A lone tryptophan stood near one end of the binding site on the cell division protein ZapB from Gemmatimonadota, beside a long helical surface of leucines edged with charged residues. The binder, an 86-residue minibinder, met this surface with two helices and their connecting loop. All structures and binding effects described here were predicted by computation, and none was measured.

Target sequence: MSVYHYERPDQKAMADLEQLLHHLAEELAGWRRRTLKAEAELQEVRANGGVLAGPELNQSRQRVIELEMENQALRQRIDGAKERLKALTGRITFMEQHGGGNAA

Starting binder sequence: MTKEERLAELKEELAYLEKNSAIQEEKFKAYQKLRDKMFEDPKPANSSNRKSAKEFIETALIFMKRLERILKNAIEATKKQIAALE

The two are predicted to dock like this:
Amino acid sequence: MSVYHYERPDQKAMADLEQLLHHLAEELAGWRRRTLKAEAELQEVRANGGVLAGPELNQSRQRVIELEMENQALRQRIDGAKERLKALTGRITFMEQHGGGNAA
Amino acid sequence: MTKEERLAELKEELAYLEKNSAIQEEKFKAYQKLRDKMFEDPKPANSSNRKSAKEFIETALIFMKRLERILKNAIEATKKQIAALE
């Protein structure tokens, strides 16, 4: 509707960075907790010589598989966040050249 | 544009810059604390992802400091332009 989206370039760059930081922080905190728990469960299995009952062992294996998939997804999100940060750096350079600053 | 119109624009710009500079400073401090909290435990299950995430956050904090400096320089330049017209 409105053709006016007057977000100033510096304000938008900061908002974009905040979104990336909040999302990454939530992902890292959750991933860290789940990974530590899964590692502890696997060490219990190994310490028991692998003698857990089938259902308990299957549940532990499923949690490890899920965490490995989450680890890959987290890697991709970190890489994407790094690429977005490179783009934000370019936008800051643009703001320095066109936003009334004399950084050039 | 008249002198009075230009002064009004510059004063509006200054108010915007000062507000956002203060917000940026508070956010920088908050994200420093977040980084410290996230990496206080040295025993990670996946140290490669943890190192990569730490690199990202450290680089983001540097970017935020650069933005803070840009805003502060713009504030000073705007104040000088206002003084030159008053």

Each mutant was made from, and compared with, the working design, meaning the best binder up to that point. Replacements always refer to the binder.

The first mutant combined p.Lys27Arg in helix 1 with p.Glu55Asp in helix 2. Lys27 had formed a salt bridge with target Glu18, and Glu55 another with target Lys82. The pair was predicted to be tolerated, without gain, and was not kept. Asp55 preserved its salt bridge, while Arg27 lay against target Met14 and Ala15 instead of Glu18. Both charges were conserved, which may explain the tolerance.

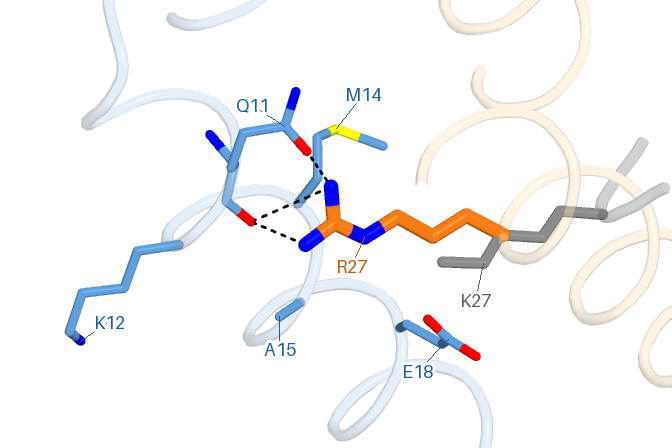
The p.Lys27Arg replacement near target Met14, Ala15 and Glu18, with the old side chain gray, the new one orange and target residues blue. These views use one predicted model apiece and draw its polar contacts as dashes; the discussion ignores those that don't recur across predictions.

The replacement p.Tyr16Phe removed the hydroxyl from a helix 1 ring that rested on target Gln11. Predicted binding was weaker, and the mutant could not be placed reliably on the target. The hydroxyl may have suited these polar surroundings, although no hydrogen bond from it had been evident.

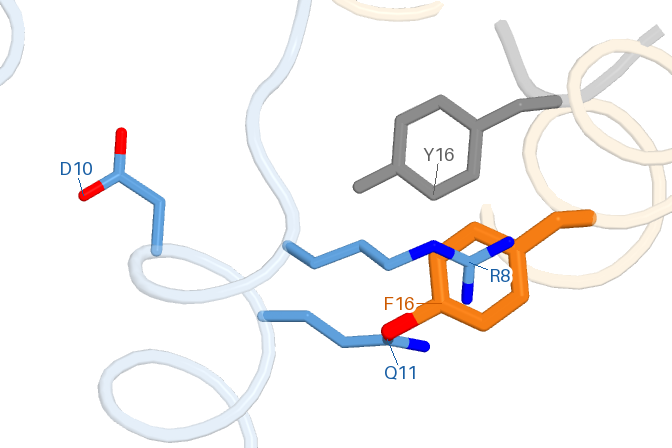
The p.Tyr16Phe replacement with target Arg8, Asp10 and Gln11.

In helix 2, p.Ser48Ala and p.Arg66Lys were made together. Ser48 had hydrogen-bonded to target Arg75, while Arg66 had lain against target Ile92, hydrogen-bonded to Thr93 and paired with Glu96. The combination was predicted to be damaging, and no dependable complex emerged. Alanine lacks a hydroxyl and lysine offers fewer hydrogen bonds than arginine, so either could have been responsible.

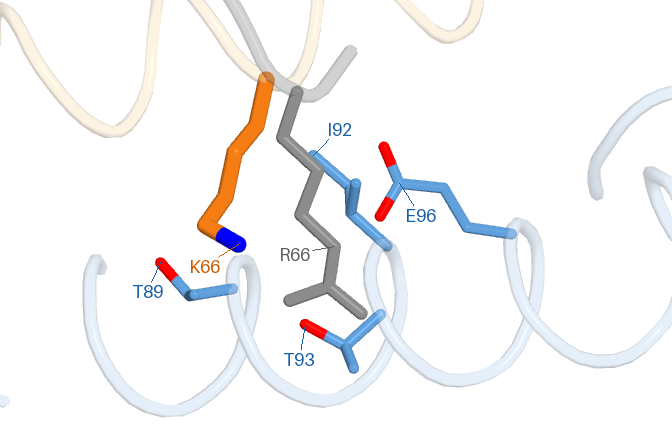
The p.Arg66Lys replacement with target Ile92, Thr93 and Glu96.

With p.Lys27Phe, an aromatic ring took the place of the binder's salt-bridge partner for target Glu18. Predicted binding was much weaker, and the binding mode was uncertain. Given that arginine had been accepted, the position probably needed a flexible, positive side chain.

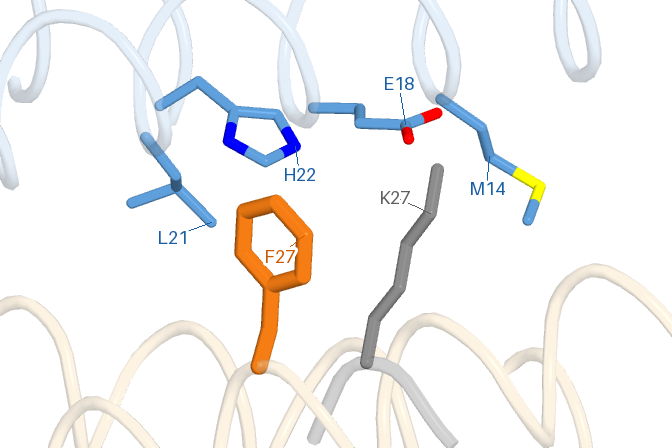
The p.Lys27Phe replacement with target Met14, Glu18, Leu21 and His22.

Binder Met64, in helix 2, had packed against target Met14 and was changed by p.Met64Leu. The mutant was predicted to be tolerated but was not adopted. Leu64 only grazed target Leu17 and Leu21, and binder Ser48 lost its hydrogen bond to target Arg75. The methionine's contact was apparently dispensable.

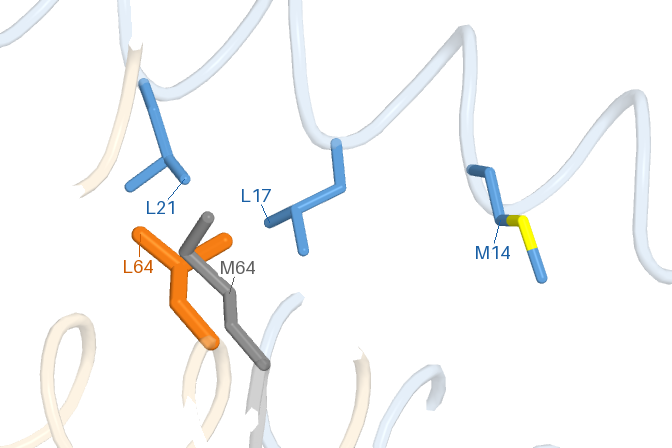
The p.Met64Leu replacement with target Met14, Leu17 and Leu21.

Further along helix 2, p.Ile70Thr altered a residue that sat against target Ile92 and Glu96. It was predicted to be damaging and left the binder's position unresolved. Threonine is branched like isoleucine but smaller and polar, so it probably covered target Ile92 less well.

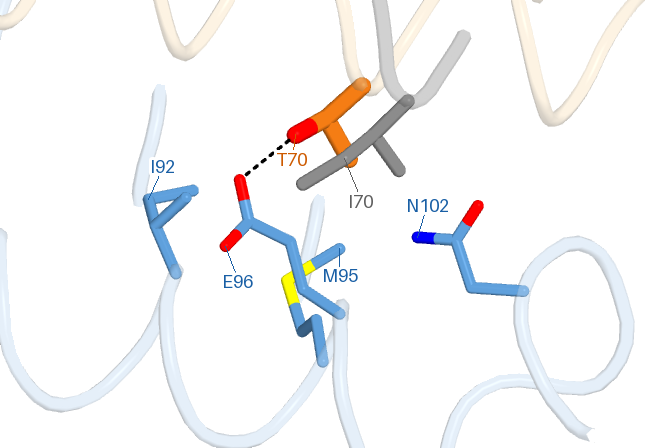
The p.Ile70Thr replacement with target Ile92, Met95 and Glu96.

The helix 1 replacement p.Glu13Val involved a residue with no persistent target contact. Predicted binding was weaker, with no trustworthy placement. The starting contacts did not explain this, though the lost charge or valine's poorer fit to helices might have contributed.

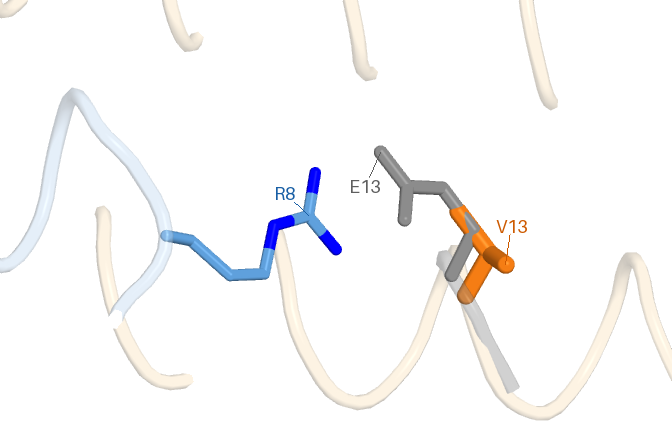
The p.Glu13Val replacement near target Arg8, overlaid on the working design's pose.

Near the start of helix 2, p.Asn49Asp changed an amide that had hydrogen-bonded to target Arg75 and to the side chain and backbone of Asn71, while also contacting Ile78. This was predicted to be severely damaging, and no convincing complex was obtained. Aspartate might seem a good partner for arginine, but it cannot donate hydrogen bonds, and this network probably required a donor.

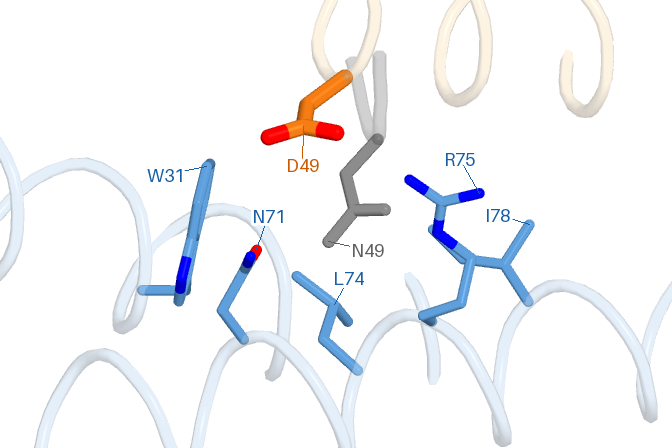
The p.Asn49Asp replacement near target Asn71, Arg75 and Ile78, overlaid on the working design's pose.

In the loop, p.Ala45Ser added a hydroxyl to a residue touching target Thr35. Predicted binding was essentially unchanged, so the working design stood. Ser45 brushed target Trp31, while binder Asn46 lost its contacts with target Trp31 and Asn71. These loop contacts seemed to count for little.

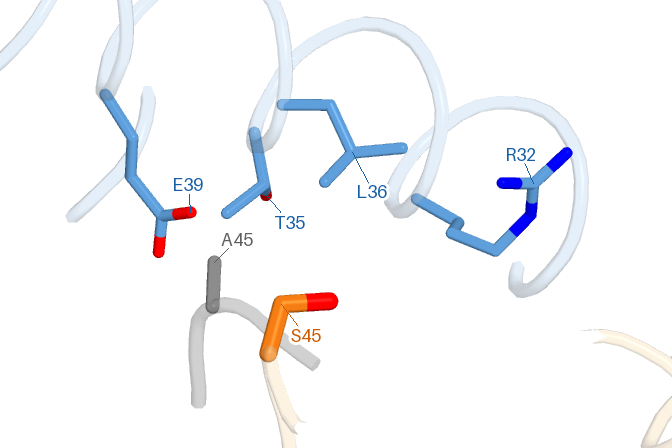
The p.Ala45Ser replacement with target Arg32, Thr35 and Leu36.

The replacement p.Arg66Tyr returned to the binder arginine that engaged target Ile92, Thr93 and Glu96. Predicted binding was far weaker, and the mutant had no well-defined position. Tyrosine could not supply the salt bridge, and the earlier lysine-containing mutant hinted that charge alone might not suffice either.

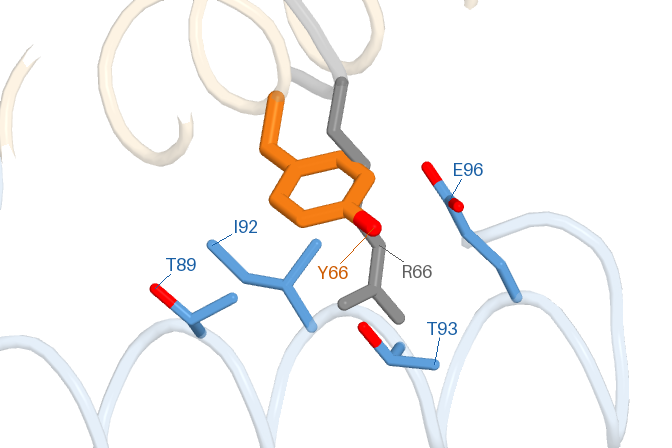
The p.Arg66Tyr replacement with target Thr89, Ile92, Thr93 and Glu96.

In helix 2, p.Ala53Leu enlarged a small side chain that touched target Leu28. It was predicted to be advantageous, and this mutant became the working design. Leu53 reached target Leu21, Leu24 and Ile78, probably filling hydrophobic space that alanine had left empty. The binder shifted, bringing its Phe56 against target Leu17 and loosening its Lys27 from target Glu18.

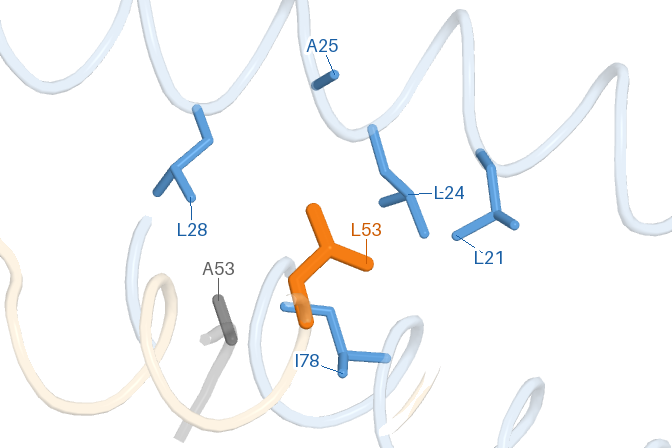
The p.Ala53Leu replacement with target Leu21, Leu24, Leu28 and Ile78.

Two helix 2 replacements followed, p.Arg50Gln and p.Leu67Met. Arg50 had only skimmed target Leu28, and Leu67 had rested on target Tyr6 and Ile92. Together they were predicted to be tolerated, and neither was retained. Gln50 settled against target Leu28 and Met67 kept the leucine's partners, so the packing appeared largely equivalent.

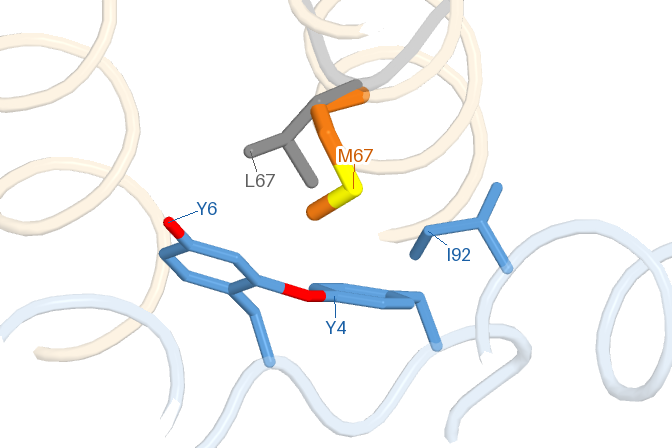
The p.Leu67Met replacement with target Tyr4, Tyr6 and Ile92.

Another mutant paired p.Asp41Trp, at the end of helix 1, with p.Ser48Met. Asp41 had formed a salt bridge with target Arg32, whereas Ser48 by then made only marginal contact with target Arg75. Predicted binding was weaker. Trp41 lay on target Leu28 and Ala29, Met48 remained marginal, and binder Phe56 left target Leu17. The new packing may not have repaid the lost salt bridge, but the two replacements were not separated.

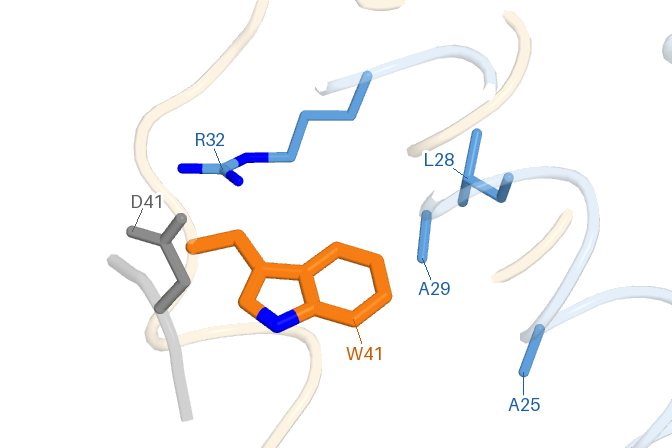
The p.Asp41Trp replacement with target Leu28, Ala29 and Arg32.

Next, p.Lys27Arg was made alone, at a stage when Lys27 scarcely reached target Ala15 and Glu18. Predicted binding was stronger, and the replacement entered the working design. Arg27 packed against target Met14 and Ala15 and restored the Glu18 salt bridge, probably through its longer reach. Its earlier neutral showing had come with p.Glu55Asp and before the binder shifted, either of which could explain the difference.

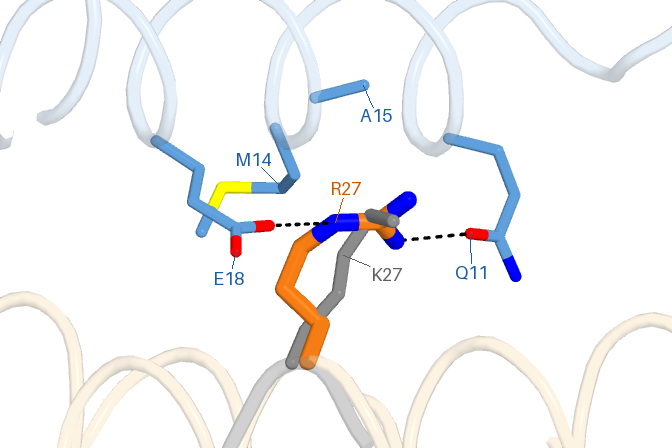
The p.Lys27Arg replacement with target Met14, Ala15 and Glu18.

The replacement p.Phe63Leu reduced a helix 2 side chain that contacted target Met14, Leu85, Leu88, Thr89 and Ile92. It was predicted to be advantageous and was carried forward. Leu63 kept only Leu88, Thr89 and Ile92, but binder Asn20 and Leu67 gained contacts with target Arg8 and Asp10, respectively. The smaller hydrophobic residue may have let its surroundings seat more comfortably.

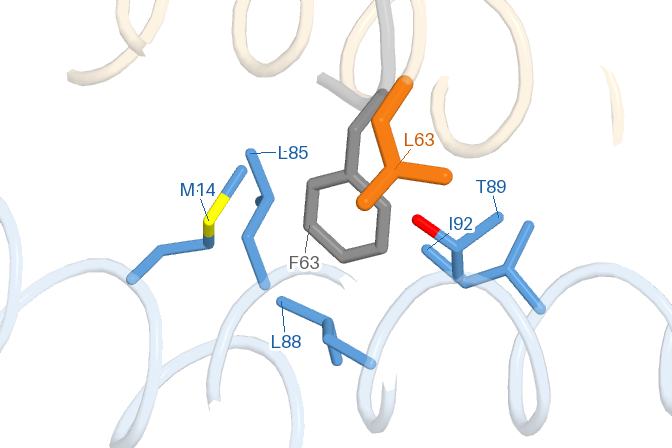
The p.Phe63Leu replacement with target Met14, Leu85, Leu88, Thr89 and Ile92.

The pair p.Asn20Gln and p.Met64Tyr changed one residue in each helix, Asn20 having touched target Arg8 and Met64 target Met14. This mutant was predicted to be damaging. Gln20 moved to target Glu7 and Gln11, and Tyr64 stayed on Met14, but binder Arg27 lost its contact with that methionine. That loss may have mattered, though this mutant alone could not show which replacement caused it.

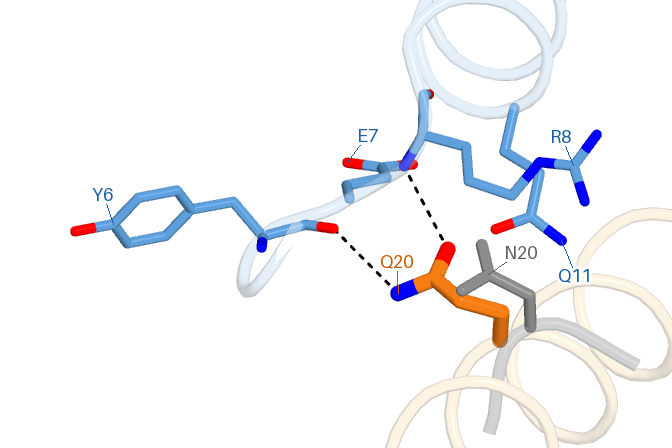
The p.Asn20Gln replacement with target Glu7, Arg8 and Gln11.

The replacement p.Met64Tyr was then made by itself, again at the contact with target Met14. Predicted binding was weaker. Tyr64 found no new partner, while binder Asn20, Arg27 and Leu67 lost their respective contacts with target Arg8, Met14 and Asp10. In this pose, the ring seemed to disturb its neighbors where the smaller leucine had earlier been accommodated.

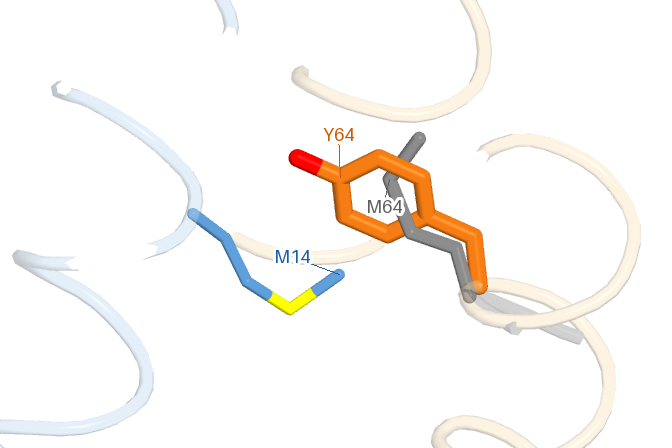
The p.Met64Tyr replacement with target Met14.

A further mutant joined p.Pro42Ile to p.Met64Tyr. Pro42, at the end of helix 1, had made no lasting target contact, and Met64 had lain on target Met14. The combination was predicted to be advantageous and became the working design. Ile42 packed against target Leu28 and Leu74, the binder shifted, and Tyr64 now reached target Leu17 and Leu21 as well as Met14. Since the tyrosine alone had been unfavorable, Ile42 made the difference, perhaps by anchoring a pose with room for the ring. It was not tested without Tyr64.

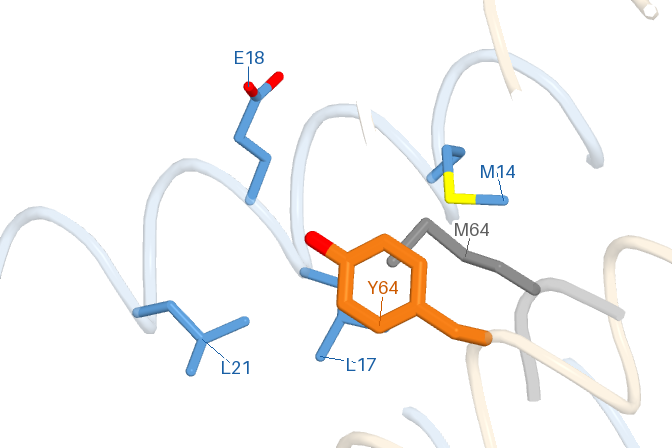
The p.Met64Tyr replacement with target Met14, Leu17, Glu18 and Leu21.

This was the best design overall, carrying p.Lys27Arg, p.Pro42Ile, p.Ala53Leu, p.Phe63Leu and p.Met64Tyr. Its predicted binding was far stronger than that of the starting binder, and its interface was modelled with confidence.

Final binder sequence: MTKEERLAELKEELAYLEKNSAIQEERFKAYQKLRDKMFEDIKPANSSNRKSLKEFIETALILYKRLERILKNAIEATKKQIAALE

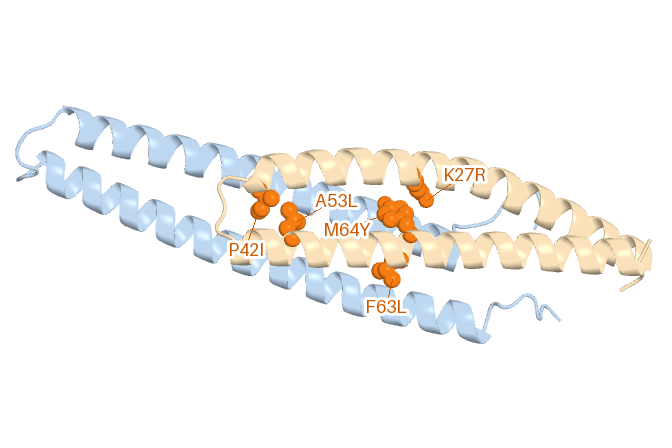
The final complex, with the target pale blue, the binder pale orange and side chains differing from the start shown as orange spheres.

Overall, the predictions favored a continuous hydrophobic face against the target's leucines. Binder Ile42 and Leu53 covered target Leu28, Phe56 lay among target Leu20, Leu21, Leu24 and Leu85, and Leu63, Leu67 and Ile70 continued the strip around target Ile92. Size had to match the space: binder position 53 preferred leucine to alanine, position 63 preferred leucine to phenylalanine, and tyrosine at 64 was favored only alongside Ile42.

Around that face, the predictions favored specific polar partners: arginine at binder position 27 for target Glu18, arginine at 66 for target Thr93 and Glu96, and a neutral amide at 49 for target Asn71. Binder Tyr16 and Glu13 were also best left in place, and in the final model they hydrogen-bonded to target His5 and paired with target Arg8, respectively. The changes most strongly disfavored were aromatic rings at binder positions 27 and 66 and a carboxylate at 49, followed by lesser liabilities such as a small polar residue at 70.